# Side-chain changes in a minibinder against microsomal glutathione S-transferase 2-like

The target was microsomal glutathione S-transferase 2-like from Pectinidae.

Target sequence: MSTVINLENVALLGVVTLAGGYQLGSFAKRVGKRRYQVKLAYPAVTGNKDFELIYRAQQNCLEFYPVFMSAFWISGLFFHQVPTFLAGVGYLYAREKYFTGYTKSAEERLPGFRWSVRCLMALTAMGMFGLANILLKQYAGIDVCDQYLRQYIKF

Starting binder: ILRDIIRFLSGLNPRQRKIVIAVINLLAGFFSNQMLALLSLYAENSDDEEDKEEIEELLELFSSQDGFFAFFGDDPDSEKYQRRFFRLFFRP

The two are predicted to dock like this:
Amino acid sequence: MSTVINLENVALLGVVTLAGGYQLGSFAKRVGKRRYQVKLAYPAVTGNKDFELIYRAQQNCLEFYPVFMSAFWISGLFFHQVPTFLAGVGYLYAREKYFTGYTKSAEERLPGFRWSVRCLMALTAMGMFGLANILLKQYAGIDVCDQYLRQYIKF
Amino acid sequence: ILRDIIRFLSGLNPRQRKIVIAVINLLAGFFSNQMLALLSLYAENSDDEEDKEEIEELLELFSSQDGFFAFFGDDPDSEKYQRRFFRLFFRP
Repeated sequence: MSTVINLENVALLGVVTLAGGYQLGSFAKRVGKRRYQVKLAYPAVTGNKDFELIYRAQQNCLEFYPVFMSAFWISGLFFHQVPTFLAGVGYLYAREKYFTGYTKSAEERLPGFRWSVRCLMALTAMGMFGLANILLKQYAGIDVCDQYLRQYIKF
Repeated sequence: ILRDIIRFLSGLNPRQRKIVIAVINLLAGFFSNQMLALLSLYAENSDDEEDKEEIEELLELFSSQDGFFAFFGDDPDSEKYQRRFFRLFFRP
């Protein structure tokens, strides 16, 4: 049975994707504003402690955005868009807390960091499970979920 | 887990076996890359020297070609790696 992707089945993924892009743009704007406020010349990224904190926060968020997006879309397409949406919103919320916390002090980044890791782990697990199940069902005729569960469930 | 996979593979016809092996290899690569990213994020945000040593060991594991299969093996080293992973990611 073929699966047809339509806009209704992926609209929630689109919302998170747009919000994530906007969030990164917002971080870039805040970094640029701080550079102006502390009068730090390009291309310097050191020499002002307040700027170094916000710069590190942006760099971390930018570095892990592709990791998030890959896990997010695989989970949304091959597992389920609703729990993927929730974990994605959680991730974006956690990164906002990470960014704003990090700009205050290094210790205030930790709640956002911990939550973002948990969201990434959830997305990765859902994505791997959904993708494996679909590939094995579609191309090998194997229901891994049924065969694996039978091993752990008494009959 | 690895023993269960081998037993599962032995019950398949040749075409099914090729497909399962290809899927396993695809997922192993994806898992290793995701673990490298998560461990790097944790290392950047950890202040605990003991945690940093554990994280570096896991980074070395998942950087190797056989890291996925070493992580999910049945030997005592695999169980050690799995306990360290859960301790790092599920503590408050």

All structures and outcomes were computed rather than measured, with each effect judged by comparing how the predicted interfaces scored.

## 1. L41Y/F89Y/F90W

L41Y/F89Y/F90W ranked about level with the starting binder, which remained the reference, the best design so far. In binder helix 2, Tyr41 kept the leucine's contacts with target Phe64, Phe113 and Val117 and added hydrogen bonds to Arg95 and Ser116. Near the binder's C-terminus, Tyr89 reached target Arg118, but Trp90 lost the contact with target Met121. Gains and losses may have cancelled.

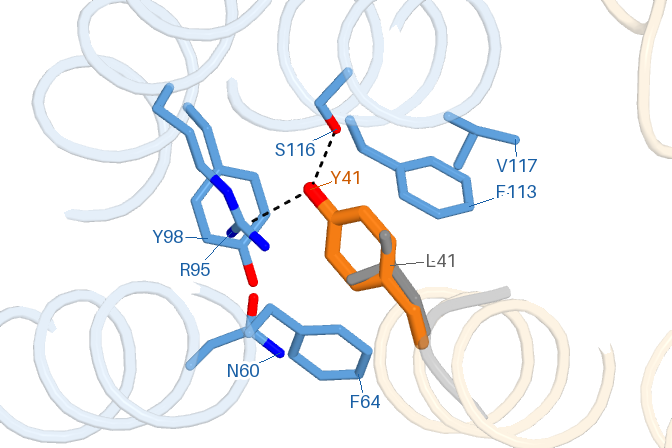
L41Y, with the old side chain gray, the new one orange and target residues, including Phe64, Arg95 and Ser116, blue. Each close-up shows one of several predicted models, with close polar atoms joined by dashes; the text counts only contacts that most of the models share.

## 2. Q16R/I19M/E44Q

Q16R/I19M/E44Q scored below the reference and was dropped. In the reference's helix 2, Gln16 hydrogen-bonded to the backbone of target Ala140, Ile19 lay against target Tyr139 and Ala140, and Glu44 formed a salt bridge with target Arg56. The new design could not be placed reliably, so its contacts were unknown and no single change could be blamed.

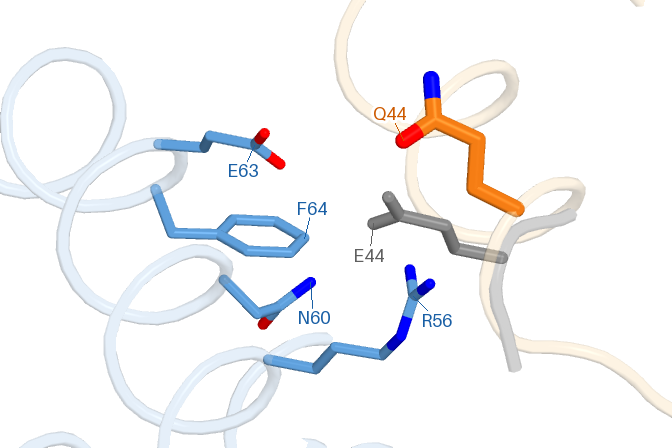
E44Q beside target Arg56, Asn60 and Glu63.

## 3. I19M/V23W/L38G

I19M/V23W/L38G ranked worse, leaving the reference unchanged. Binder Val23 had rested against target Ala132, Leu135 and Leu136, and binder Leu38 against target Leu120. No dependable binding mode emerged. Tryptophan may have been too bulky, and glycine may have cost packing and helix stability, but neither was separated from I19M.

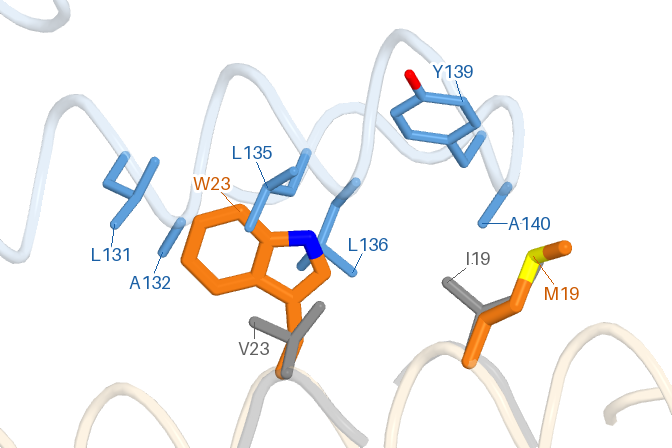
V23W and I19M laid onto the earlier design's pose, near target Ala132, Leu135, Leu136 and Tyr139.

## 4. F30Y/A37V/E44K

F30Y/A37V/E44K was comparable to the reference by the score and was not kept. Along binder helix 2, Tyr30 still met target Met128, while Val37 retained target Val67 but not Phe64. Binder Lys44 exchanged the salt bridge to target Arg56 for one to Glu63, which had been a like-charged neighbour of the glutamate. Having both charges nearby may have let the target accept the reversal.

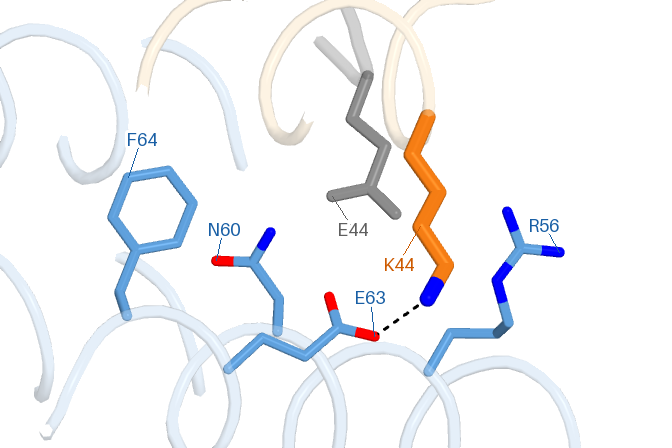
E44K with target Arg56, Asn60, Glu63 and Phe64.

## 5. S46T

S46T left the ranking essentially unchanged, and the reference stood. Serine and threonine in this binder loop both only grazed target Arg109, consistent with an added methyl group mattering little at the interface edge.

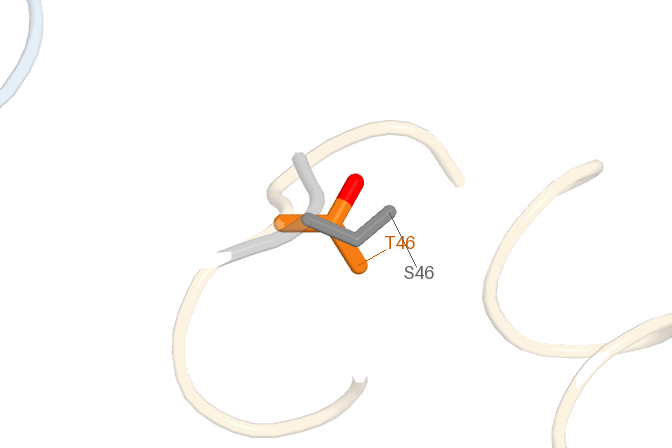
S46T, with no target residue close enough to be drawn.

## 6. L27F

L27F was inferior by the score and was set aside. Leu27, midway along binder helix 2, had contacted target Ala132, whereas the phenylalanine design had no trustworthy placement. The larger ring may have been hard to accommodate in this sequence, though no contacts were available to show it.

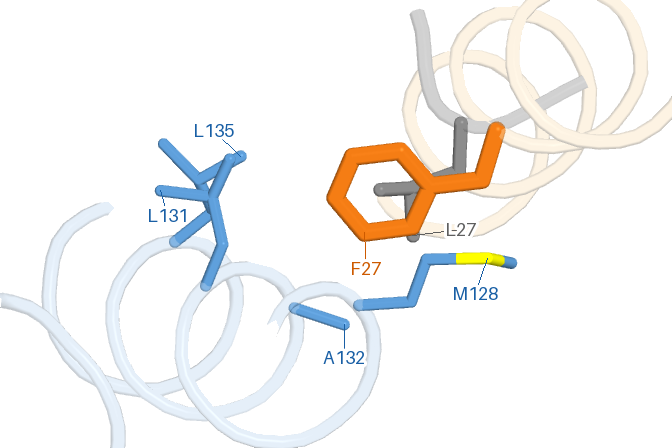
L27F near target Met128, Leu131, Ala132 and Leu135.

## 7. V23I/L41S/N45Q

V23I/L41S/N45Q ranked better and became the reference. In binder helix 2, Ile23 kept the valine's hydrophobic partners. Binder Ser41 gave up target Val117, stayed against Phe64 and Phe113, and gained a hydrogen bond to Asn60. Binder Gln45 preserved the hydrogen bonds to target Tyr98 and Arg109, while its packing shifted from Arg109 and Phe113 to Tyr98.

A small hydroxyl and a longer amide plausibly suited this partly polar end of the site, although their contributions were not isolated. Binder Leu38 also moved from target Leu120 to Phe64 and Val117.

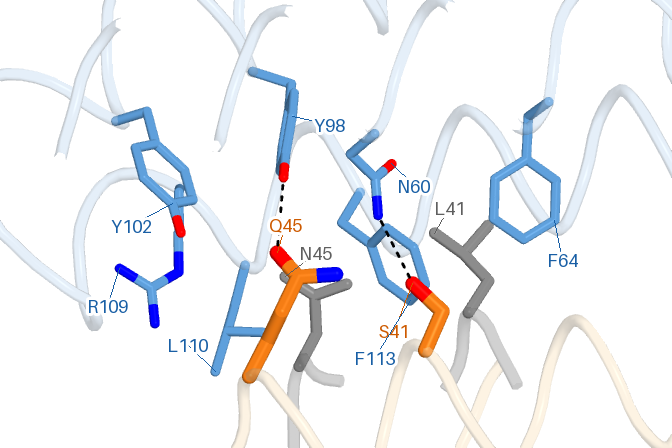
N45Q and L41S among target Asn60, Phe64, Tyr98, Arg109 and Phe113.

## 8. Y42N

Y42N scored far below the new reference and was discarded. Tyr42 in binder helix 2 had lain against target Phe113 and Arg114 and hydrogen-bonded to the arginine. With asparagine, the complex could not be modelled with confidence. The short amide probably replaced neither the ring's surface nor the reach of its hydroxyl.

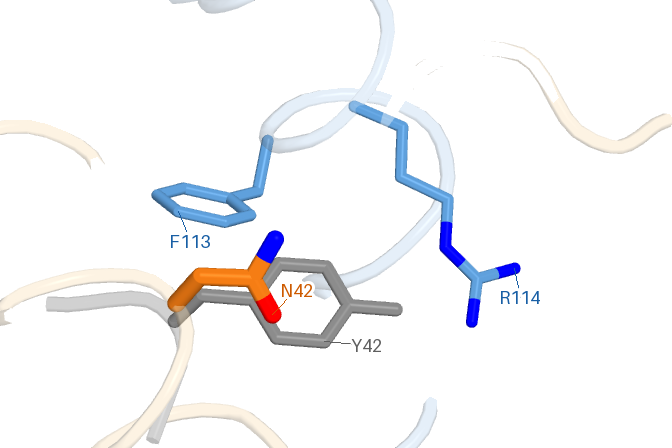
Y42N next to target Phe113 and Arg114.

## 9. F8H/A37V

F8H/A37V ranked worse and was not carried forward. Phe8 in binder helix 1 had touched target Ile142, whereas the more polar His8 made no lasting target contact. Binder Val37 met target Phe64 just as alanine had. Since A37V had also appeared in a neutral design, the lost aromatic contact seemed the likelier cause, though it was not tested alone.

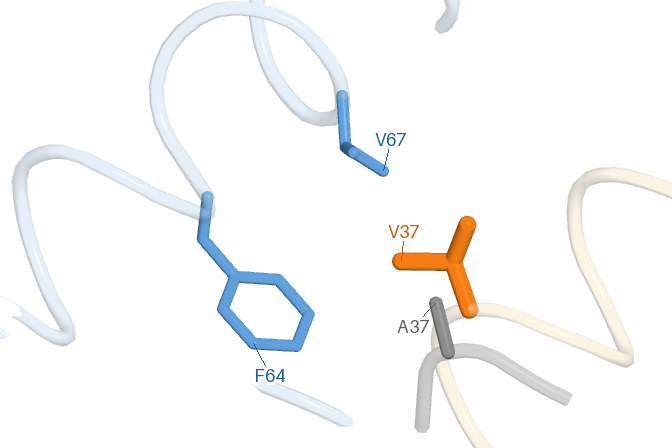
A37V with target Phe64 and Val67.

## 10. Q45Y/F90L

By the score, Q45Y/F90L was inferior, so the reference was retained. Binder Gln45 had hydrogen-bonded to target Tyr98 and Arg109, and Phe90, in the binder's terminal loop, had leaned on target Arg118. The new design's position was uncertain. A bulky ring in place of the amide, a lost ring beside the arginine, or both could have been responsible.

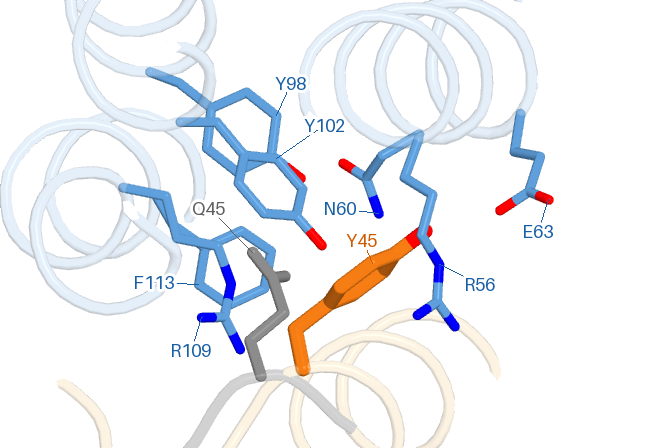
Q45Y amid target Asn60, Tyr98, Tyr102 and Arg109.

## 11. A37M

A37M scored above the reference and replaced it. Ala37 in binder helix 2 had reached only target Phe64, while methionine spanned Phe64 and Val67. Binder Tyr42 also gained target Leu110. A long, flexible side chain apparently covered this hydrophobic patch better than alanine, whereas the short, branched valine had met only one of the two residues in each design that carried it.

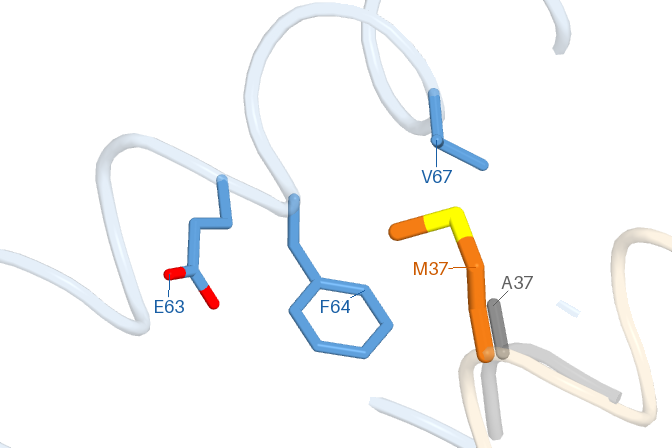
A37M beside target Glu63, Phe64 and Val67.

## 12. I19V/Q34K

I19V/Q34K ranked worse, and neither helix 2 change was kept. Binder Val19 still contacted target Tyr139 and Ala140. Binder Lys34 maintained the glutamine's hydrogen bond to target Thr124 but lost Val67. Elsewhere, binder Phe8 and Tyr42 lost their packing against target Ile142 and Arg114, respectively. An unpaired charge in largely nonpolar surroundings may have been costly, as may the smaller side chain at position 19.

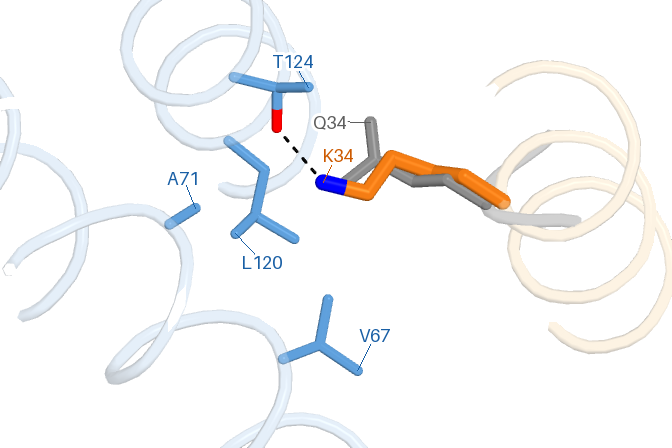
Q34K near target Val67, Ala71, Leu120 and Thr124.

## 13. L27F/S46T

L27F/S46T was superior by the score and was adopted as the reference. Binder Leu27 had by now contacted only target Met128, and Phe27 extended this to Leu131 and Ala132. Binder Thr46, like the serine, merely brushed target Leu110. Binder Gln34, Glu44 and Gln45 gained packing against target Leu120, Arg56 and Tyr102, respectively.

In the starting binder, L27F alone had ranked worse and S46T had been neutral. The intervening changes may have seated the helix so that the ring fitted, although cooperation between the two changes could not be excluded.

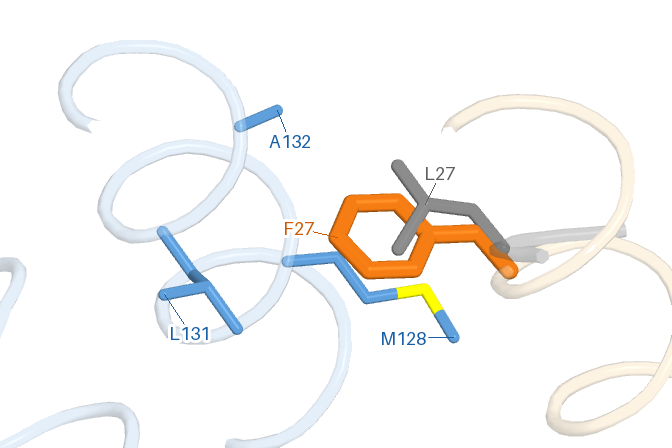
L27F with target Met128, Leu131 and Ala132.

## 14. F30Y/L38I/A70R

F30Y/L38I/A70R ranked better, and all three changes entered the reference. In binder helix 2, Tyr30 touched target Thr124 as phenylalanine had, and Ile38 kept target Phe64 and Val117 but lost Met121. Position 70, in binder helix 4, had no persistent target contact before or after. The contacts did not explain the gain.

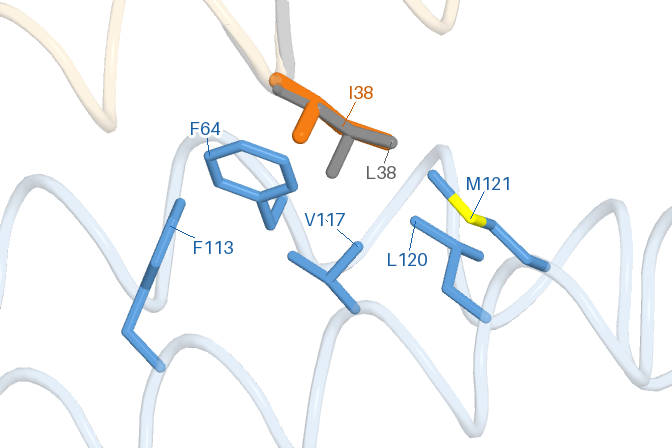
L38I among target Phe64, Val117, Leu120 and Met121.

## 15. V20A/D66E

V20A/D66E scored on a par with the reference, which stayed in place. Ala20 in binder helix 2 gave up most of the valine's contact with target Leu136, while binder Ile23 picked up target Ala132, perhaps in compensation. Binder loop position 66 made no stable target contact with either acidic side chain.

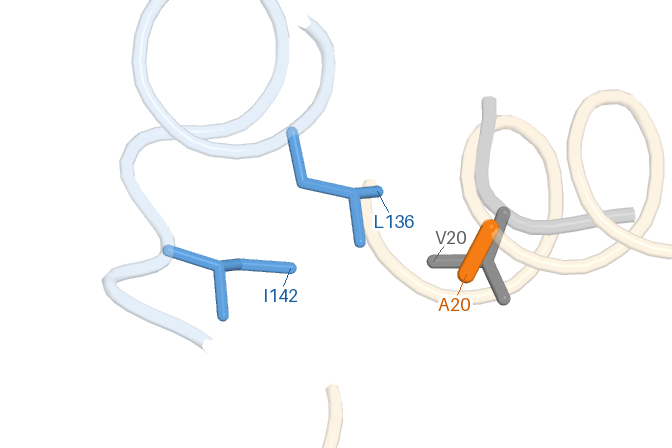
V20A near target Leu136 and Ile142.

## 16. V20I/S41G

V20I/S41G scored below the reference and was dropped. Binder Ile20 added target Ile142 to the existing Leu136 contact. Binder Gly41, however, lost the hydrogen bond to target Asn60 and the contact with Phe64, and only skimmed Phe113. Binder Arg91 also lost its backbone hydrogen bond with target Arg118. These losses, together with glycine's low helix propensity, probably outweighed any gain at position 20.

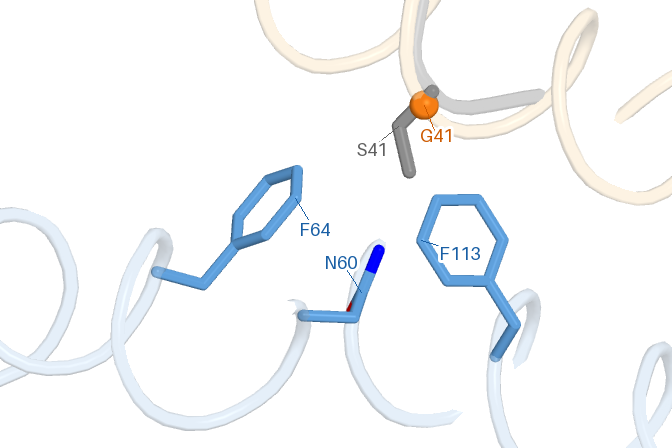
S41G with target Asn60, Phe64 and Phe113.

## The final design and what the target favors

Design 14 was the best overall. It carried V23I/L27F/F30Y/A37M/L38I/L41S/N45Q/S46T/A70R, ranked far better than the starting binder and had a confidently predicted interface.

Final binder: ILRDIIRFLSGLNPRQRKIVIAIINLFAGYFSNQMLMILSSYAEQTDDEEDKEEIEELLELFSSQDGFFRFFGDDPDSEKYQRRFFRLFFRP

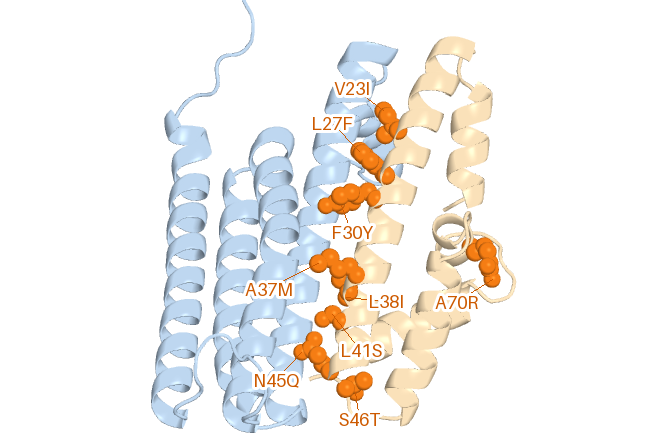
The whole final complex, with the target pale blue, the binder pale orange and side chains that differ from the start as orange spheres.

The predictions favored a long hydrophobic face on binder helix 2. At one end, binder Ile19 and Ile23 covered target Leu135, Leu136, Tyr139 and Ala140. Binder Phe27 lay across target Met128, Leu131 and Ala132, though the ring was favored only alongside other changes. Further along, binder Met37 and Ile38 covered target Phe64, Val67 and Val117, and methionine at 37 was the only improvement traced to a single change. On the flanks, binder Phe8 met target Ile142, and binder Phe85, Phe89 and Phe90 met target Met121, Val117 and Arg118.

Where the target offered polar partners, the predictions favored hydrogen-bonding side chains of suitable length: binder Gln34 for target Thr124, Ser41 for target Asn60, and Gln45 for target Tyr98 and Arg109. Binder Glu44 paired with target Arg56, although lysine was tolerated in one combination. Binder Tyr42 combined aromatic packing with a hydrogen bond at target Phe113 and Arg114.

The predictions argued most strongly against replacing that tyrosine with asparagine. With less certainty, because the changes came in groups, they also disfavored glycine at binder position 38 or 41, large rings at 23 or 45, lysine at 34 and histidine at 8.